An arginine on one strand of the succinate dehydrogenase/fumarate reductase iron-sulfur subunit stood out at this site, a positive charge in the company of acidic side chains. The binder set against it was a nanobody. Every structure and outcome here is a computed view of the interface, and nothing was measured at the bench.

Target: MMSLKGKKQNFLITRGEGDDSVMQDYEIELDEGMVVLDCVHRIQHEQEPDLAVRWNCKAGKCGSCSAEINGRPRLMCMTRMSDVVEEVSEGEPIDVRPMKTFPHVKDLVTDVSWNYEVAQRIKPINGPSEMDWEFNQMEADRVQHFRECIECFLCVNTCHVLRDHELFDDFAGPRNLVRLAQYEMHPLDVEDRIPEIKKEFGVEYCNITRCCTEVCPAGIQITDDAIIQLKERVVDRYYDPLQRIWRTITRQKVRY

Starting nanobody: EVQLVESGGGLVQPGGSLTLSCAASGFTISTYDLAWYRQAPGKKRELVAGINRPGRTSYMDSVKGRFTISRDNAKNSVYLQMNSLRAEDTAVYYCAADDHYGIYRKLYWGQGTLVTVSS

Predicted complex (target, then binder):
């Protein structure tokens, strides 16, 4: 492990609002074991007291410090300086920018409220109080890791459907699709969610690029464990006549 | 394929003027934020002047009133007019193009042009 203590490192940080923003340069001296957020805080305290940055160190909610570091969506509080200095050539600065996909507020702060507006439209789990415990355990195991989401929205920030094509009215994004999968695949869930997953939340807009999975700090396999599972249920509901006949005859939700 | 080529650097006396030019090839600058940075010997690069996509400009404090950045989207070029030059302005000047609105938001750099201010 190489020590960075004493190294002078240049940063380019977004300053200002919207189209008036610029990449302002800063230099700090690194200490042992710093993460990007430590550097941003040092710059704020020593050079730019009005540098706007969102973070939540005392509430136990990691994920407020989402940013783009050297062009990659990451958490500033979990991005070690030892990793990012290796990504640039000697003398080249490390850039830190707000998430592109969400409306810019100031400096490193964005308005992530769209994610919660979409989440409010997701119906909660509503099902019977008693279930077959053996069946429930298998289905519960499939969705247990989804609760590890810290709502950092890095997955939404990197999603091409939202980032490039701006389909915010048509597509719920990977984070909320994980929430939908958590409910749809849960053994206690009795809601018929597939029509809304297709029509309102637009799961078919996802091109299965896996960029969301690559940036998830909790290691959630967003594409394989959530989105593909939802897409398969949509296919079964609308494009598999045997599933439609079975559902009509039995009035049962299809279990996977 | 993406290239930024600076020109116009040289030796000038204190109080003199220079115009730096930066020609872009491999992309069109119309959707990019553009900037000039400089790097003096033994120092890290610093932002001198920027001009965003709509044409709004910003300057470091020590060059305000002396330097003017401009862009010409038709010629795919950005310029830095430097007046009332001081010895402290001696540096290699780099043109930078910021894909701020692109997917990956990468900064592209030119090779640099040396400006020396000495009597």
């Amino acid at each position: 492990m190489m020590s960075l203590k004493g190294k002078k490192q240049n940063f380019l940080i977004t300053r200002g609002e919207g189209d008036d923003s610029v990449m302002q340069d800063y230099e700090i001296e690194l200490d042992e074991g710093m993460v990007v957020l430590d550097c941003v805080h040092r710059i704020q305290h020593e050079q730019e007291p009005d540098l706007a940055v969102r973070w939540n160190c005392k509430a136990g909610k990691c994920g407020s410090c989402s940013a783009e570091i050297n062009g990659r969506p990451r958490l500033m509080c979990m991005t070690r300086m030892s990793d990012v200095v290796e990504e640039v050539s000697e003398g080249e600065p490390i850039d830190v920018r707000p998430m592109k996909t969400f409306p810019h507020v100031k400096d490193l702060v964005t308005d992530v409220s769209w994610n919660y507006e979409v989440a409010q439209r997701i119906k909660p789990i509503n099902g019977p109080s008693e279930m077959d415990w053996e069946f429930n355990q298998m289905e519960a195991d499939r969705v247990q890791h989804f609760r590890e989401c810290i709502e950092c929205f890095l997955c939404v920030n990197t999603c091409h459907v939202l980032r490039d094509h701006e389909l915010f009215d048509d597509f719920a994004g990977p984070r909320n699709l994980v929430r939908l999968a958590q409910y749809e695949m849960h053994p206690l869930d009795v809601e018929d969610r597939i029509p809304e997953i297709k029509k309102e939340f637009g799961v078919e807009y996802c091109n299965i690029t896996r960029c969301c999975t690559e940036v998830c700090p909790a290691g959630i396999q967003i594409t394989d464990d959530a989105i593909i599972q939802l897409k398969e249920r949509v296919v079964d509901r609308y494009y598999d006549p045997l599933q439609r006949i079975w559902r009509t005859i039995t009035r049962q939700k299809v279990r996977y | 394929e993406v290239q930024l080529v600076e020109s116009g650097g040289g030796l000038v006396q204190p109080g003199g003027s220079l115009t730096l030019s930066c020609a872009a090839s491999g992309f069109t600058i119309s959707t990019y934020d553009l900037a000039w940075y400089r790097q003096a010997p033994g120092k890290k690069r610093e932002l001198v002047a920027g001009i965003n996509r709509p044409g709004r400009t910003s300057y470091m404090d020590s060059v305000k009133g002396r330097f003017t950045i401009s862009r010409d989207n038709a010629k795919n070029s950005v310029y830095l007019q430097m007046n009332s030059l001081r010895a402290e302005d001696t540096a290699v000047y780099y043109c930078a193009a910021d894909d701020h609105y692109g997917i990956y938001r990468k900064l592209y750099w030119g090779q640099g042009t040396l400006v020396t201010v000495s009597s």

Numbering runs sequentially along each chain and follows no antibody scheme. In the starting model that arginine, Arg97, formed a salt bridge with the binder's Asp98 in CDR3. CDR2 met the target loop bearing Asp19 and Asp20, while the framework lay against strand residues including Leu12 and Glu27.

Arg105Tyr, placed in the starting design, seemed strongly unfavorable to predicted binding. This CDR3 arginine had formed a salt bridge with the target's Glu68, rested against Arg97 and Lys100, and hydrogen-bonded to the Pro98 backbone. The mutant could not be placed reliably, plausibly because a neutral ring cannot replace the charge pair.

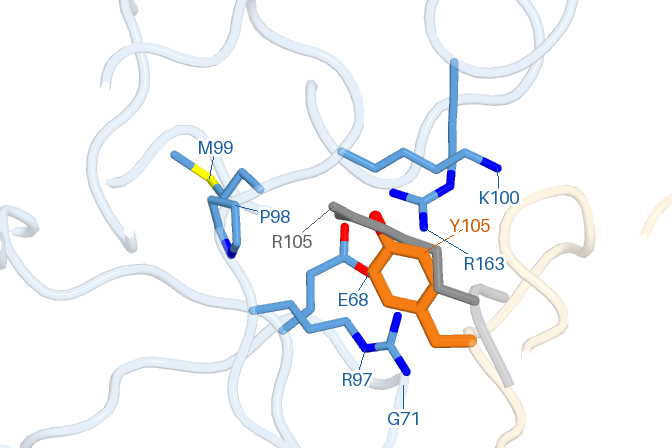
Arg105Tyr, with the old side chain in gray, the new one in orange, and target residues including Glu68, Arg97 and Lys100 in blue. The close-ups each come from a single predicted structure, whose polar contacts are dashed; some don't hold up in repeat predictions, and the text doesn't count them.

The Arg105Leu mutant was predicted to bind far less tightly than the starting design. Leucine can mimic the arginine's hydrocarbon stem but offers Glu68 neither charge nor hydrogen bonds, and no trustworthy complex emerged.

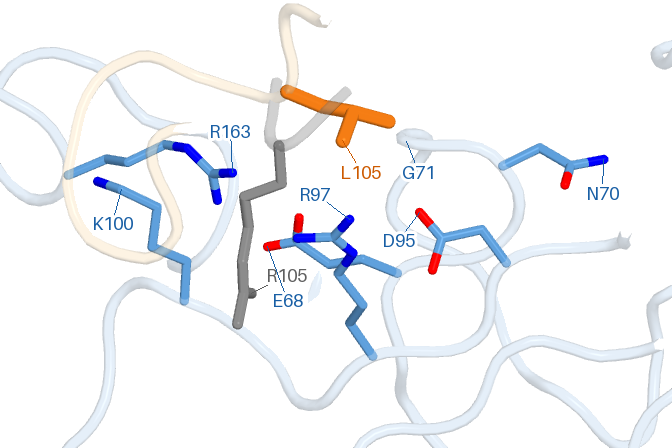
Arg105Leu beside the target's Glu68, Arg97 and Lys100.

Set against the starting design, Ser58Arg was modelled as a much weaker binder. The CDR2 serine had only grazed the target's Val22. The mutant's orientation was uncertain, so I can only suggest that a long, charged side chain suited this nonpolar spot poorly.

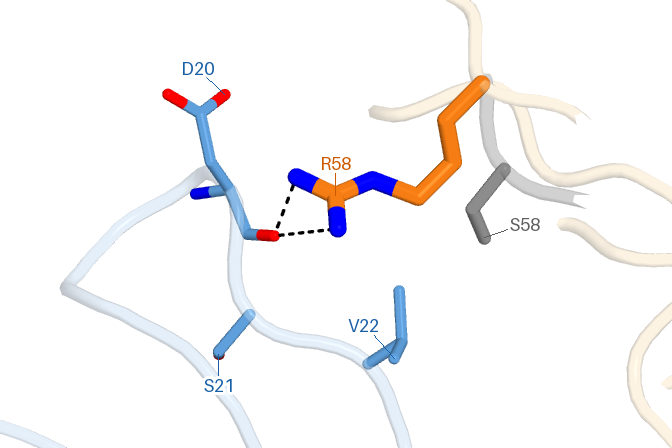
Ser58Arg near the target's Asp20, Ser21 and Val22.

When the binder took on Ser58Trp, its predicted engagement was enhanced, and this mutant became the working design. The indole lay against the target's Val22, which serine had hardly reached. Covering that hydrophobic side chain probably outweighed the loss of packing between the binder's Arg56 and the target's Asp20.

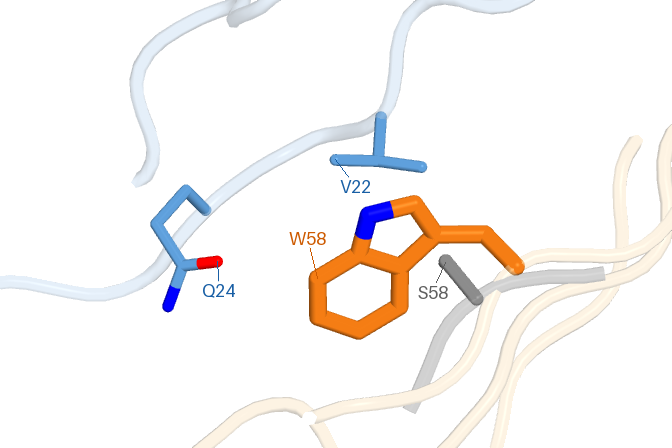
Ser58Trp with the target's Val22 and Gln24.

Once Asn52Arg was introduced, the working design became a far weaker binder by prediction. The CDR2 asparagine had hydrogen-bonded to the backbone of the target's Asp19, whereas arginine reached the backbone of Ser21. Even beside an acidic loop, the fit of a short amide apparently mattered more than added positive charge.

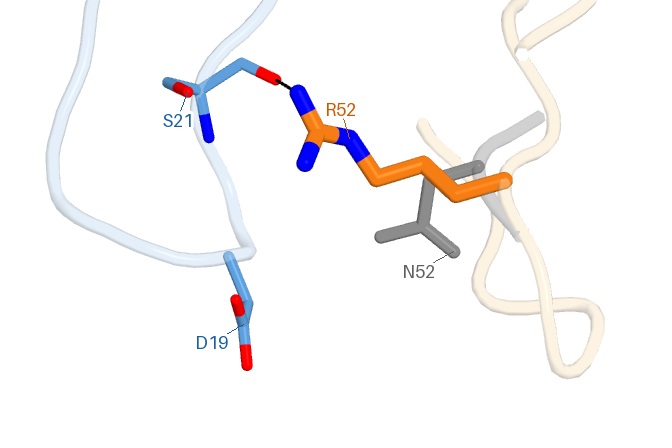
Asn52Arg with the target's Asp19 and Ser21.

In the working design, Arg105Ser appeared highly unfavorable to computed binding. Serine is too short to reproduce either the bridge to the target's Glu68 or the contact along Arg97 and Lys100, and the model found no convincing arrangement for it.

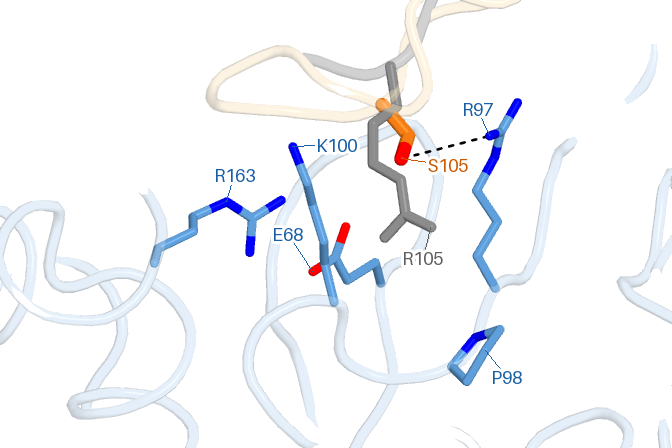
Arg105Ser among the target's Glu68, Arg97 and Pro98.

The complex with Arg105Tyr, now alongside Trp58, was predicted to be much looser than that of the working design. This time the contacts could be read. Tyrosine lay against the target's Glu68, Arg97 and Lys100 and kept the hydrogen bond to the Pro98 backbone, but the salt bridge was gone, as was the bond from its own backbone to Arg97. New contacts from the binder's His100 to the target's Lys100, and from Trp109 to the target's Glu92, did not compensate. Filling the space was apparently not enough.

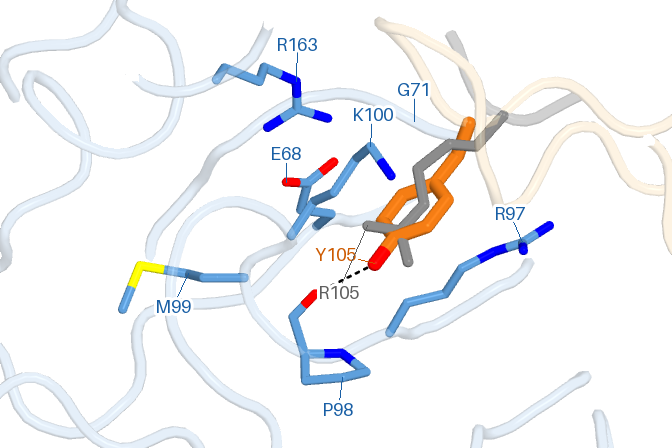
Arg105Tyr with the target's Glu68, Arg97, Pro98 and Lys100.

Compared with the working design, Arg105Trp came out far weaker in predicted binding. It had no dependable placement. Small, aliphatic and aromatic replacements had now all fared badly, which pointed to their shared inability to pair with the target's Glu68, even though each removed a positive charge from near the target's Arg97 and Arg163.

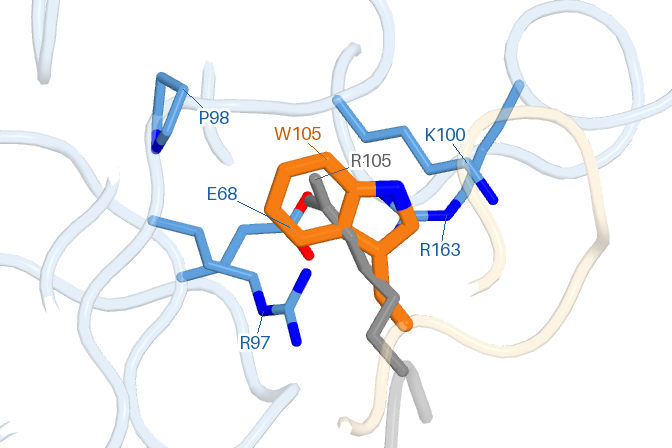
Arg105Trp near the target's Glu68, Arg97 and Arg163.

With Leu107Ile, the binder was expected to engage the target better, and the substitution joined Trp58 in the working design. The CDR3 leucine had just brushed the target's Leu12 and Arg97, while isoleucine settled against Asp95. Since the two are isomers, the gain presumably came from shape, with the branch moved closer to the backbone.

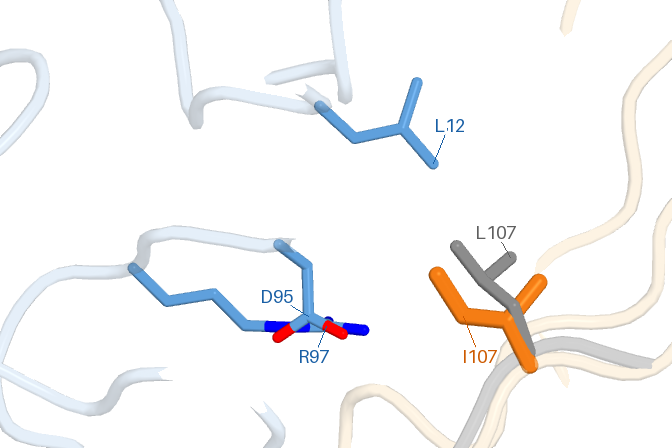
Leu107Ile with the target's Leu12, Asp95 and Arg97.

Introducing Gly102Tyr made for a much weaker predicted binder. The glycine had made only glancing contact with the target's Lys100 and Arg163, and the mutant could not be positioned with confidence. There may have been no room for a ring, or CDR3 may have needed glycine's backbone freedom.

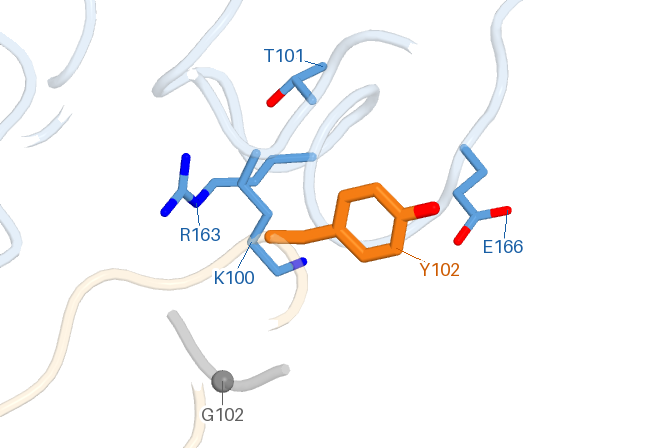
Gly102Tyr laid onto the earlier design's pose, near the target's Lys100, Thr101, Arg163 and Glu166.

Ile103Glu seemed favorable to modelled binding and was carried into the working design. This CDR3 isoleucine had leaned on the target's His160, whereas glutamate only skimmed Gly71, His160 and Arg163. Elsewhere, the binder's Arg45 gained a salt bridge to the target's Asp25. A carboxylate near Arg163 may be electrostatically welcome, but it formed no salt bridge there, and the local contacts did not explain the gain.

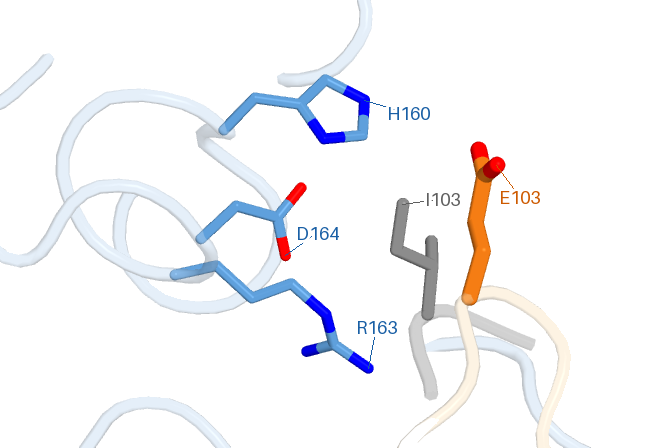
Ile103Glu with the target's His160, Arg163 and Asp164.

The Tyr104Leu mutant was computed to bind less tightly than the working design. The CDR3 tyrosine had lightly touched the target's Asn70 and Gly71, and leucine reached only Gly71. Meanwhile the binder's Glu103 came near the target's like-charged Asp164, and its Lys44 traded packing against the target's Glu27 for a hydrogen bond to Gln47. The ring may have helped hold the loop in position.

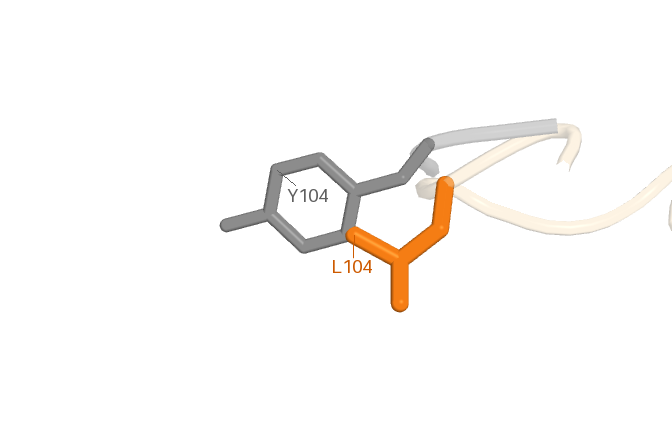
Tyr104Leu, with no target residue close enough to be drawn.

Relative to the working design, Ile107Lys gave far weaker predicted binding. Isoleucine had rested on the target's Asp95, with which lysine might in principle pair, yet no reliable complex was obtained. Losing a compact hydrophobic side chain, or bringing positive charge near the target's Arg97, could have been responsible.

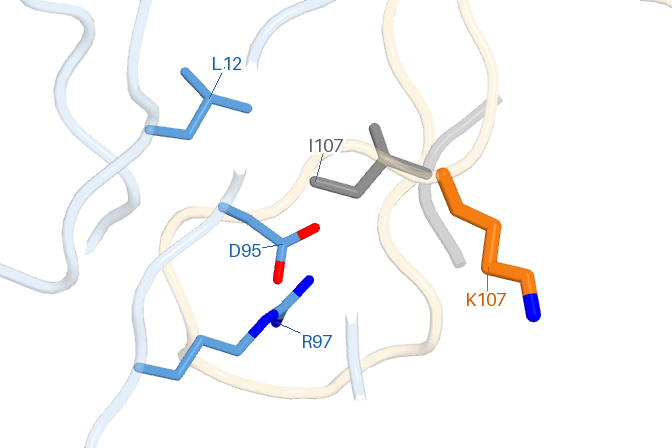
Ile107Lys laid onto the earlier design's pose, beside the target's Leu12, Asp95 and Arg97.

On taking Tyr104Glu, the binder was expected to engage the target much more poorly. Its placement became uncertain, which tyrosine's faint contacts with the target's Asn70 and Gly71 hardly explained. As with leucine, the loop may have missed the ring, and a second acid beside the binder's Glu103 could have added repulsion.

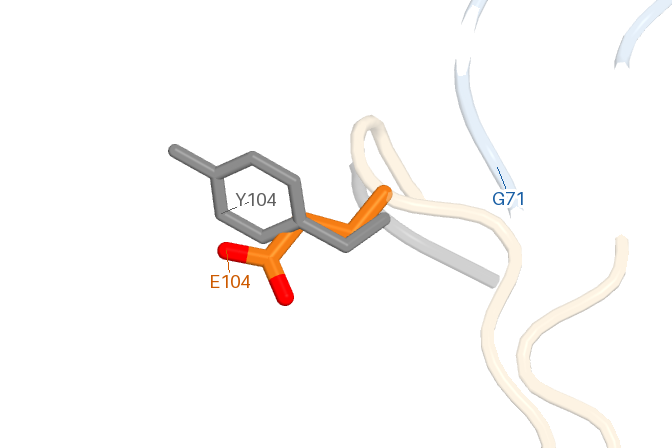
Tyr104Glu near the target's Gly71.

Once Asn52Ile was in place, the nanobody was a far weaker binder in the model. Isoleucine sat against the target's Asp20 and Val22 but lost the hydrogen bond to the Asp19 backbone. The binder's Arg53 gained packing and a salt bridge with Asp19, without making up the difference. Both substitutions at position 52 gave up the same hydrogen bond, suggesting that it helped seat CDR2.

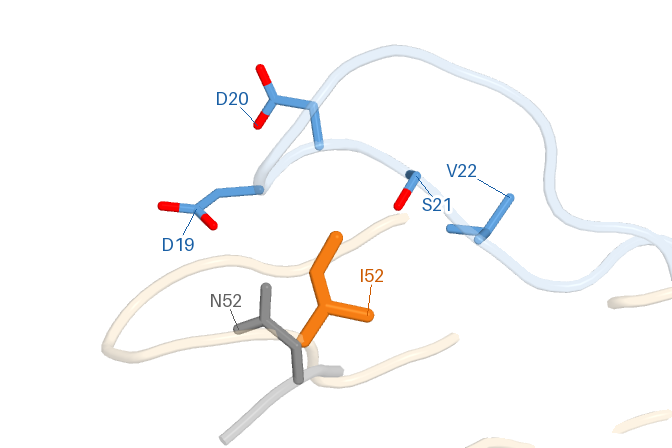
Asn52Ile with the target's Asp19, Asp20, Ser21 and Val22.

The best design overall combined Ser58Trp, Ile103Glu and Leu107Ile. It was predicted to bind far better than the starting nanobody, with a confidently modelled interface.

Its sequence: EVQLVESGGGLVQPGGSLTLSCAASGFTISTYDLAWYRQAPGKKRELVAGINRPGRTWYMDSVKGRFTISRDNAKNSVYLQMNSLRAEDTAVYYCAADDHYGEYRKIYWGQGTLVTVSS

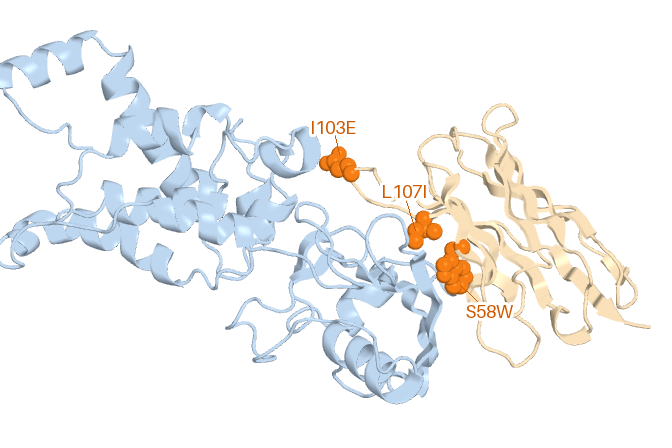
The whole final complex, with the target in pale blue, the binder in pale orange, and the side chains that differ from the start as orange spheres.

Taken together, the predictions favored a binder with Arg105 to pair with the target's Glu68 and lie along Arg97 and Lys100, and with the short amide of Asn52 to reach the target's Asp19 backbone. They preferred a broad aromatic at 58 over the target's Val22 and Gln24, a β-branched hydrophobe at 107 against Asp95, and glutamate over isoleucine at 103, for less evident reasons. The binder's Asp98 and Arg56 supplied further salt bridges, and its framework Tyr37 and Trp109 covered the target's Leu12, though none of these was varied. The predictions argued against uncharged replacements at 105, long or nonpolar side chains at 52, positive charge at 58 or 107, a bulky ring in place of Gly102, and giving up the ring of Tyr104, however little those last two residues seemed to touch the target.